The surface in question is a mostly helical patch, edged by loops, on a restriction endonuclease from Halobacteria. It mixes nonpolar side chains with charged ones, and the binder modeled against it is a 66-residue minibinder built around two helices.

The target sequence, which may be a single domain of the enzyme, is: MGEFADAVAVRLRDALAERQPNLDWETEYRIGRTPVDVVGASDDLFVAVELEWRRADPADNTAKLFRHLAEGGFAASDEICVCQVFTGYYDLQSGGVSSKRENAEFVGSVAEDAFDRFRYRPVRFDLTPPKRGGERPEGWRTRADETADEIASLL

The starting binder is: QLSKEKIKEYIKVAFEMLEDLQDIKEEFKKDFGDSEEYEIIVVKVDFAQAMVLKFLKLLREELRRQ

Predicted complex (target, then binder):
């Protein structure tokens, strides 16, 4: 999973840089001790993109990120956008999303209500994560580019 | 009567509680690995996290009323 997750993050960074060249895009950016998969930054906007492959508690990861962003240190950040990107792991066959994703979206919405200048955007990565040692899903590059399109449209 | 500022303070505390509970699970995994002891602790911490999420629901509803 690590190599593929890294490849997706790099693809997503490059695709976002093409679509939003006014932002400086990086992978594996650290906010305090919390790593963020992809970050885009300018004087006006800070974008944090978190890929949720199959994490058991995505809501807790999101709460940690928002606490760090709300408490500190980003002087002159005018707007902050957190894009939480969920793979198909969180999709239910019944046609909804798992409670794990629902909880994460709830935490994001609470942060949006409670903190000025914060936007939360849940985004679907239309891909089922491969099992450990499995092959990369066919068309993953196209799916990553489509995800970048959606993220860029929300900025 | 609760002010918006006080409600936001409680929301911030609830976020800290979620972070602390997650840190506890990670620290116990480091100490016990995938042991039966760790699984027992995880179940209890999951209940605590669920209660914090319920508290957040009440706080958000109160924030929206203000």

Every structure here is a computed model, and every binding outcome is a prediction drawn from such models. Each design is made from the template, meaning the best binder so far, and is compared with it. The starting binder has no reliable placement on the target, so its residues have no known contacts.

Problem. L18->V shortens a nonpolar side chain in the binder's first helix. What verdict would you give it for predicted binding?

Solution. Unfavorable; predicted binding goes down. Valine branches close to the backbone and suits a helix less well than leucine, which may matter, but neither model is reliable enough to show a cause.

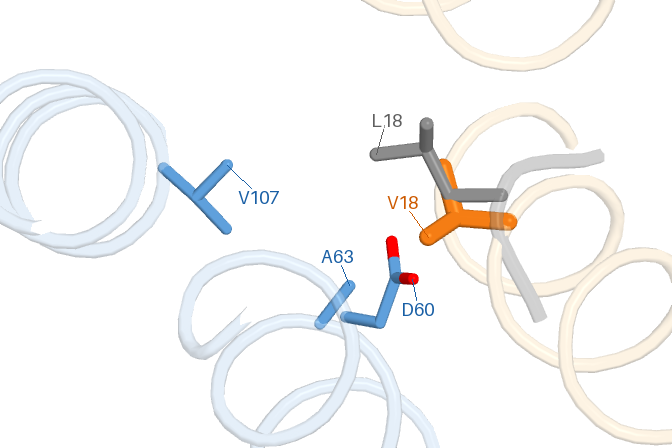
L18->V is shown with target D60, A63 and V107, the old side chain in gray, the new one in orange and the target's residues in blue. These views use one predicted model apiece and draw its polar contacts as dashes; some don't hold up in repeat predictions, and the text doesn't count them.

Problem. L56->W puts a large aromatic ring in the second helix. Is the binder predicted to bind better or worse than the template?

Solution. Worse, by prediction. Tryptophan may be too bulky here, although the binder still has no dependable position from which to judge.

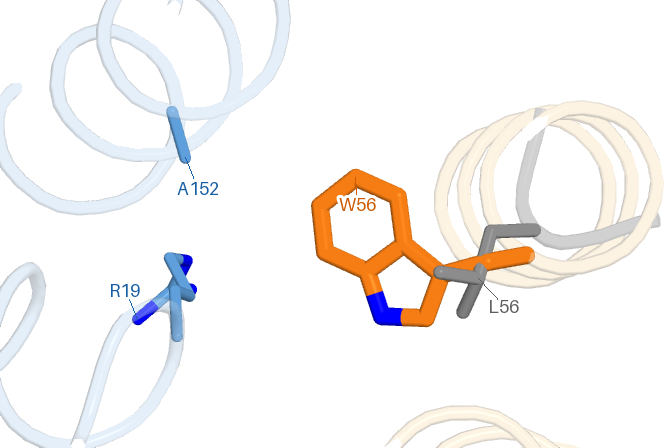
L56->W is shown near target R19 and A152, with the old binder overlaid on the new pose.

Problem. K8->D/K57->I makes a first-helix lysine acidic and a second-helix lysine nonpolar. Should this count as a predicted gain of binding?

Solution. No, it is predicted to lose binding. The placement remains uncertain, and the two mutations cannot be judged separately.

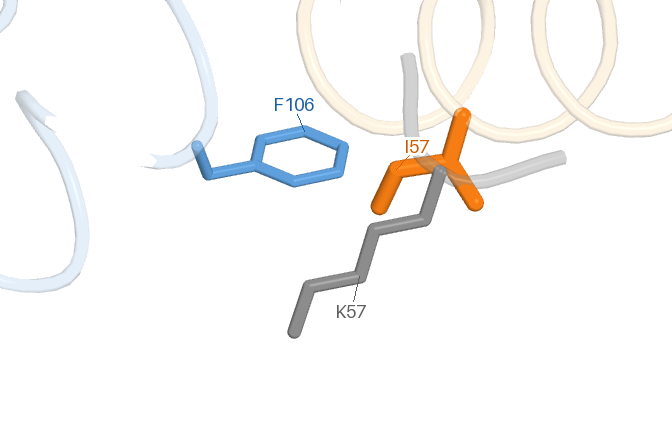
K57->I is shown with target F106.

Problem. K12->A trims a long, positive side chain in the first helix to a methyl group. What is your verdict?

Solution. Neutral; predicted binding is flat. With no trustworthy contacts before or after, this says little about what the position prefers. The starting binder remains the template.

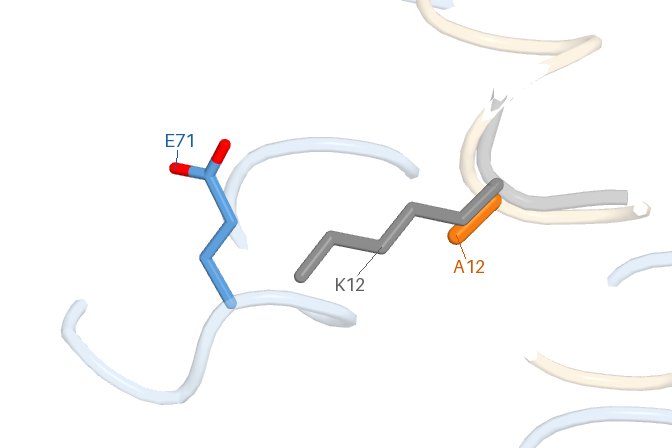
K12->A is shown with target E71.

Problem. K25->Y/R64->Y replaces a positive residue in each helix with tyrosine. Does predicted binding end up better or worse?

Solution. Neither; it looks about equal. In this model, binder Y25 grazes target D57, while binder Y64 rests against target D113 and hydrogen-bonds to it. These contacts bring no clear advantage, and the pair is not kept.

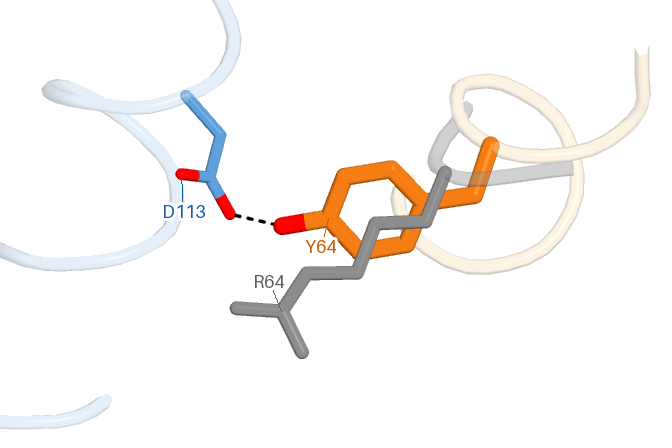
R64->Y is shown with target D113.

Problem. F15->Y/L63->M adds a hydroxyl to a ring in the first helix and puts a more flexible nonpolar chain in the second. Is this a predicted gain-of-binding variant?

Solution. No, it loses binding in the prediction. A hydroxyl can be costly if buried without a partner, but the uncertain model cannot show whether that happens or which mutation is responsible.

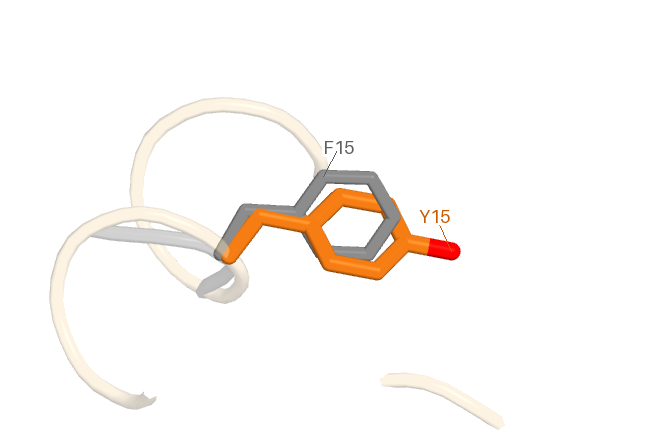
F15->Y is shown with the old binder overlaid on the new pose and no target residue close enough to draw.

Problem. Q49->R turns a neutral amide in the second helix into a longer, positive side chain. How would you rate it?

Solution. Neutral; predicted binding holds level. Binder R49 lies against target D57 and D60 and forms salt bridges with both. The charges are well matched, yet the design as a whole is no better, so the template is unchanged.

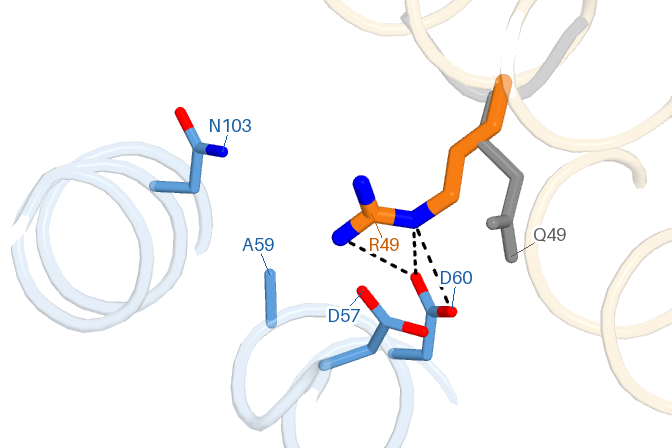
Q49->R is shown with target D57, A59, D60 and N103.

Problem. F15->L/L53->Q removes the aromatic ring from the first helix and makes a second-helix leucine polar. Would you expect better or worse binding?

Solution. The prediction is worse. Both mutations reduce nonpolar surface, a plausible cost, but there is no credible pose to confirm this or divide the blame.

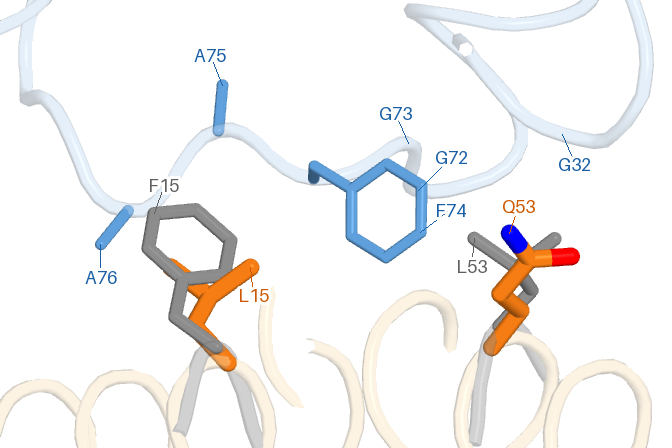
F15->L/L53->Q is shown near target G32 and G72 through A76, with the old binder overlaid on the new pose.

Problem. I11->V takes one carbon from a branched side chain in the first helix. Does it gain predicted binding?

Solution. No, the predicted effect is neutral. Binder V11 nestles against target V110, A114 and F115, a nonpolar cluster that could plausibly suit either side chain. The template keeps I11.

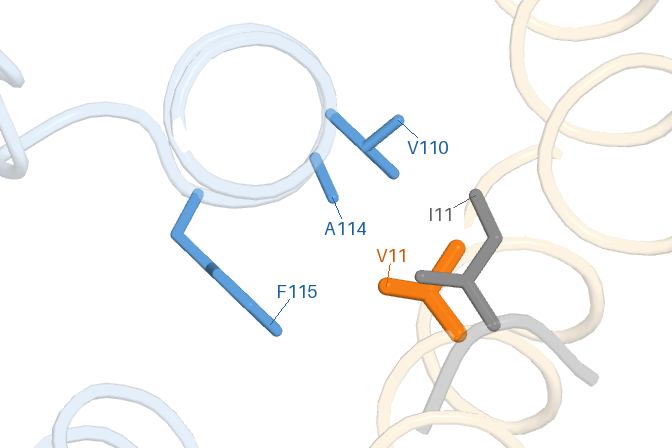
I11->V is shown with target V110, A114 and F115.

Problem. F15->W/E16->Q enlarges the first-helix ring and neutralizes the acid beside it. What verdict does the pair earn?

Solution. Unfavorable; predicted binding falls. No convincing placement emerges to explain why. Every design that changes binder F15 has so far done worse, though each also carries a second mutation.

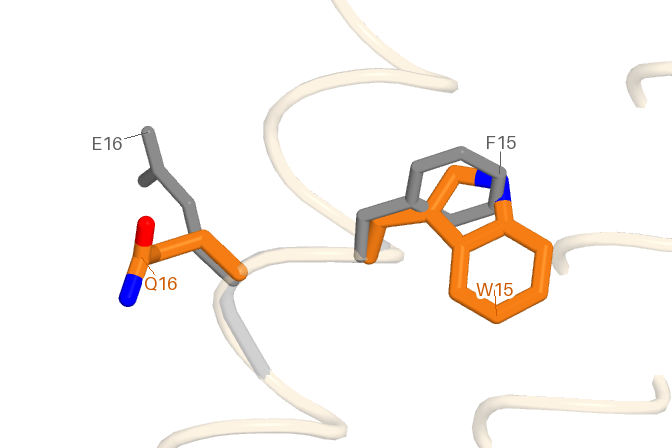
F15->W/E16->Q is shown with the old binder overlaid on the new pose and no target residue within drawing distance.

Problem. E16->R reverses a charge in the first helix. Is predicted binding better or worse than the template's?

Solution. Better, by prediction, and this design becomes the template. The binder now has a credible position, with its R16 lying against target R67. Arginines can stack, but their like charges also repel, so this contact does not readily explain the gain.

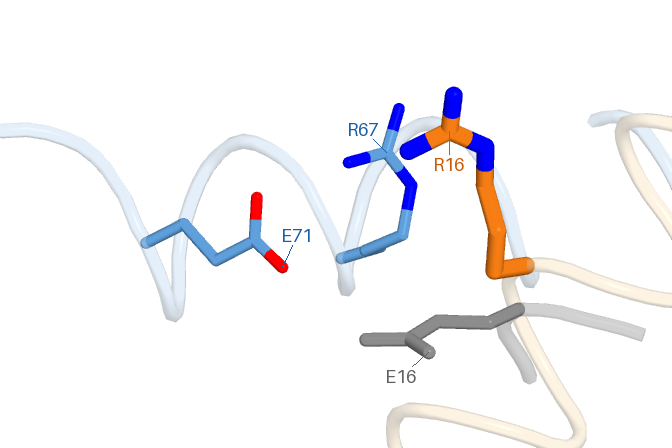
E16->R is shown with target R67 and E71.

Problem. L56->N swaps a second-helix leucine, which leans on target F106, for a small polar amide. Should it be considered a predicted gain of binding?

Solution. No, it is predicted to lose a great deal of binding, and the binder no longer docks reliably. Asparagine probably cannot replace leucine's nonpolar contact with the ring, and it is also a poor helix former. Since tryptophan does worse too, the position seems to need moderate size as well as nonpolar character.

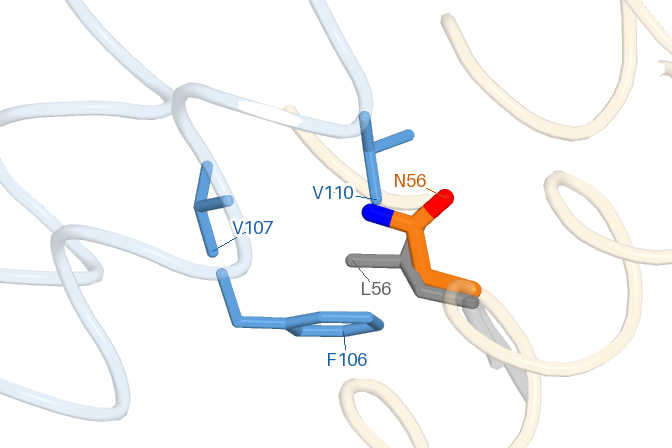
L56->N is shown with target F106, V107 and V110, with the variant overlaid on the template's pose.

Problem. R64->K keeps the positive charge on a second-helix residue that forms a salt bridge with target D113. What is the verdict?

Solution. Neutral; predicted binding is essentially unchanged. Binder K64 only brushes target D113, which suggests that the salt bridge contributes little. The template retains R64.

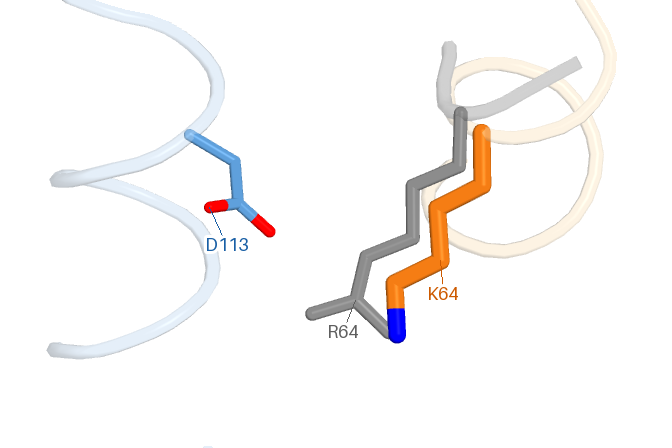
R64->K is shown with target D113.

Problem. Q22->S shortens a polar first-helix residue that sits against target D60. Does this leave predicted binding better or worse?

Solution. Better in the prediction, and the mutation joins E16->R in the template. Binder S22 still meets target D60, while binder L18 loses its contact with that aspartate. A smaller side chain may ease crowding, but no new interaction accounts for the improvement.

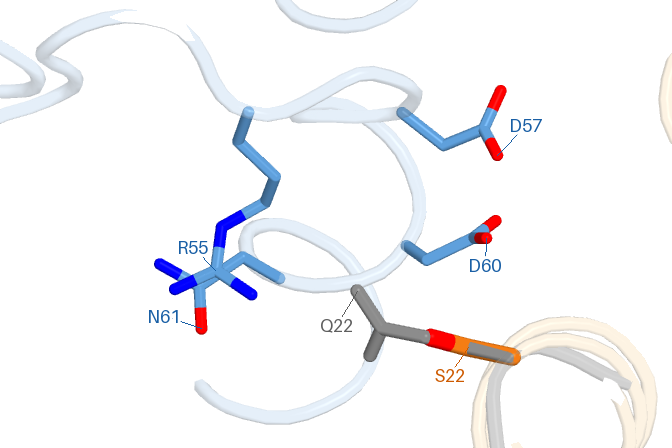
Q22->S is shown with target R55, D57, D60 and N61.

Problem. R60->Q changes a second-helix arginine that hydrogen-bonds to target S109, rests on V110 and forms a salt bridge with D113. Is this a predicted gain-of-binding variant?

Solution. Yes, it gains predicted binding and is carried forward. Binder Q60 keeps the contacts with target S109 and V110 and exchanges the salt bridge for a hydrogen bond to D113. Binder K57 also comes to rest on target F106. The shorter amide may let the helix sit more snugly while still satisfying its polar partners.

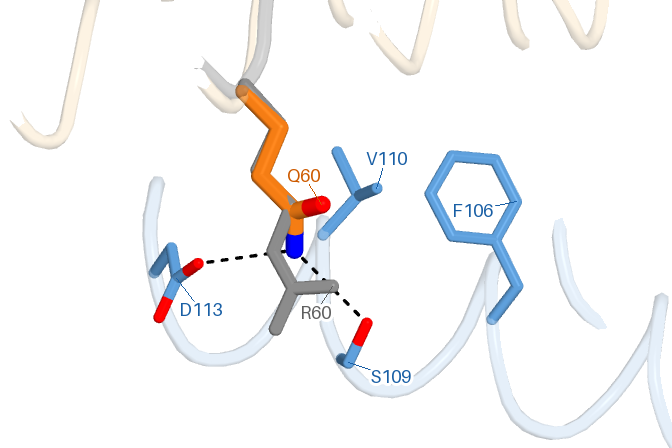
R60->Q is shown with target F106, S109, V110 and D113.

Problem. F15->I/R16->M alters neighbors in the first helix. Binder F15 is surrounded by target A63, F66, V107, V110 and A111, and binder R16 lies against target R67. How do you judge the pair?

Solution. Unfavorable; predicted binding drops. Binder I15 reaches only target F66 and A111, while M16 touches target R67 and A70. Binder D20 gains a salt bridge to target R67, but binder L18 loses contact with target A63, binder L63 parts from target A114, and binder K8 loses its hydrogen bond to the A114 backbone. Isoleucine probably underfills the space that the ring occupies, although the methionine may share the blame.

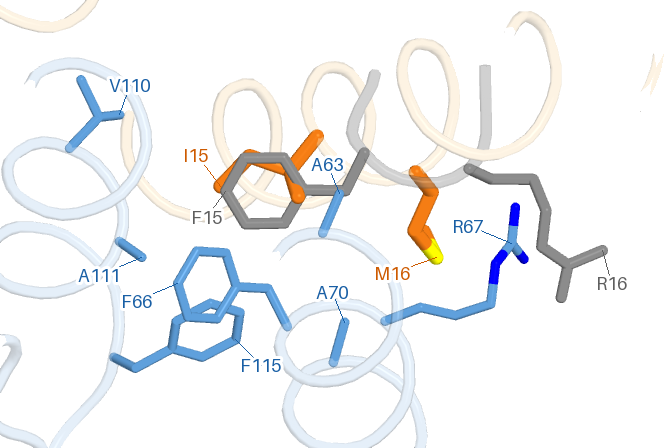
F15->I/R16->M is shown with target A63, F66, R67, A70, V110, A111 and F115.

Problem. K8->I/Q49->R changes both helices. Binder K8 touches target A114 and hydrogen-bonds to its backbone, and binder Q49 hydrogen-bonds to target D60. Is the result predicted to bind better or worse than the template?

Solution. Better, by prediction, and both mutations are kept. Binder I8 gives up the hydrogen bond but lies against target A114 and F115, while binder R49 forms salt bridges with target D57 and D60. Each suits its surroundings, one nonpolar and the other acidic. Q49->R alone is neutral in the starting binder, but that is a different background, so neither mutation can claim the credit here.

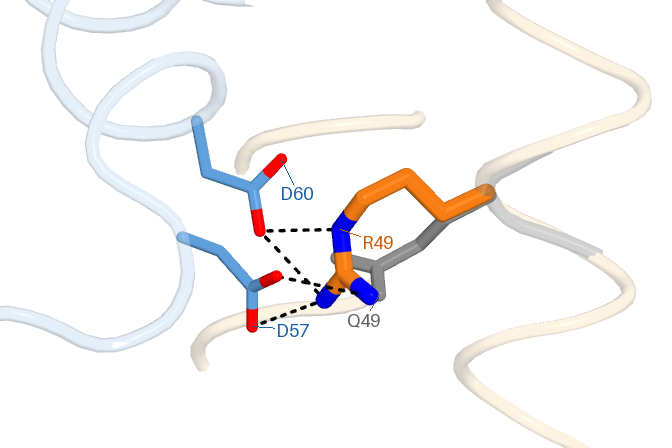
Q49->R is shown with target D57 and D60.

The best design overall carries K8->I/E16->R/Q22->S/Q49->R/R60->Q. It is predicted to bind far better than the starting binder, and its interface is modeled with confidence.

Its sequence is: QLSKEKIIEYIKVAFRMLEDLSDIKEEFKKDFGDSEEYEIIVVKVDFARAMVLKFLKLLQEELRRQ

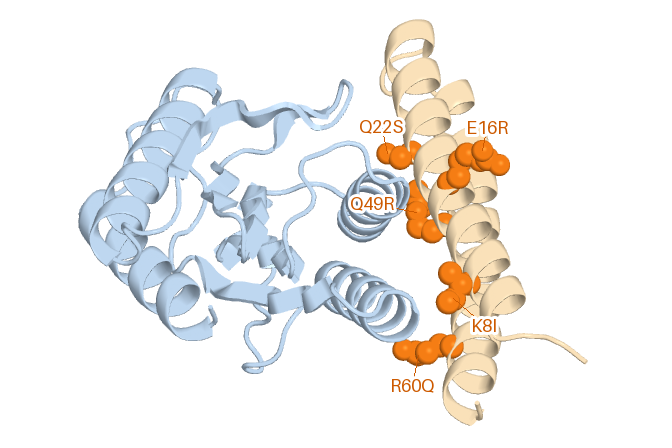
The whole final complex is shown with the target in pale blue, the binder in pale orange and the side chains that differ from the start as orange spheres.

On this target, the predictions favor a nonpolar center with polar partners around it. Binder F15 sits among target A63, F66, V107, V110 and A111, and binder L56 rests on target F106, flanked by L53 and K57. Toward target A114 and F115, nonpolar side chains fit well, with isoleucine at binder position 8 and isoleucine or valine at 11. Binder L18 covers target D60 and A63.

Around that center, the models favor a small serine at binder position 22 and a glutamine at 60 that can hydrogen-bond to target S109 and D113. Positive residues at binder positions 25, 49 and 64 face the target's aspartates in the best design, and binder E19 pairs with target R67. Arginine is preferred to glutamate at binder position 16, for reasons the contacts leave unclear.

The predictions argue most strongly against a small polar residue at binder position 56, and also against tryptophan there or valine at 18. Replacing F15 looks risky, though it is never tested alone. Salt bridges should not be counted as automatic gains, since one can be lost at position 64 with no clear predicted cost and another traded for a hydrogen bond at position 60 with a predicted benefit.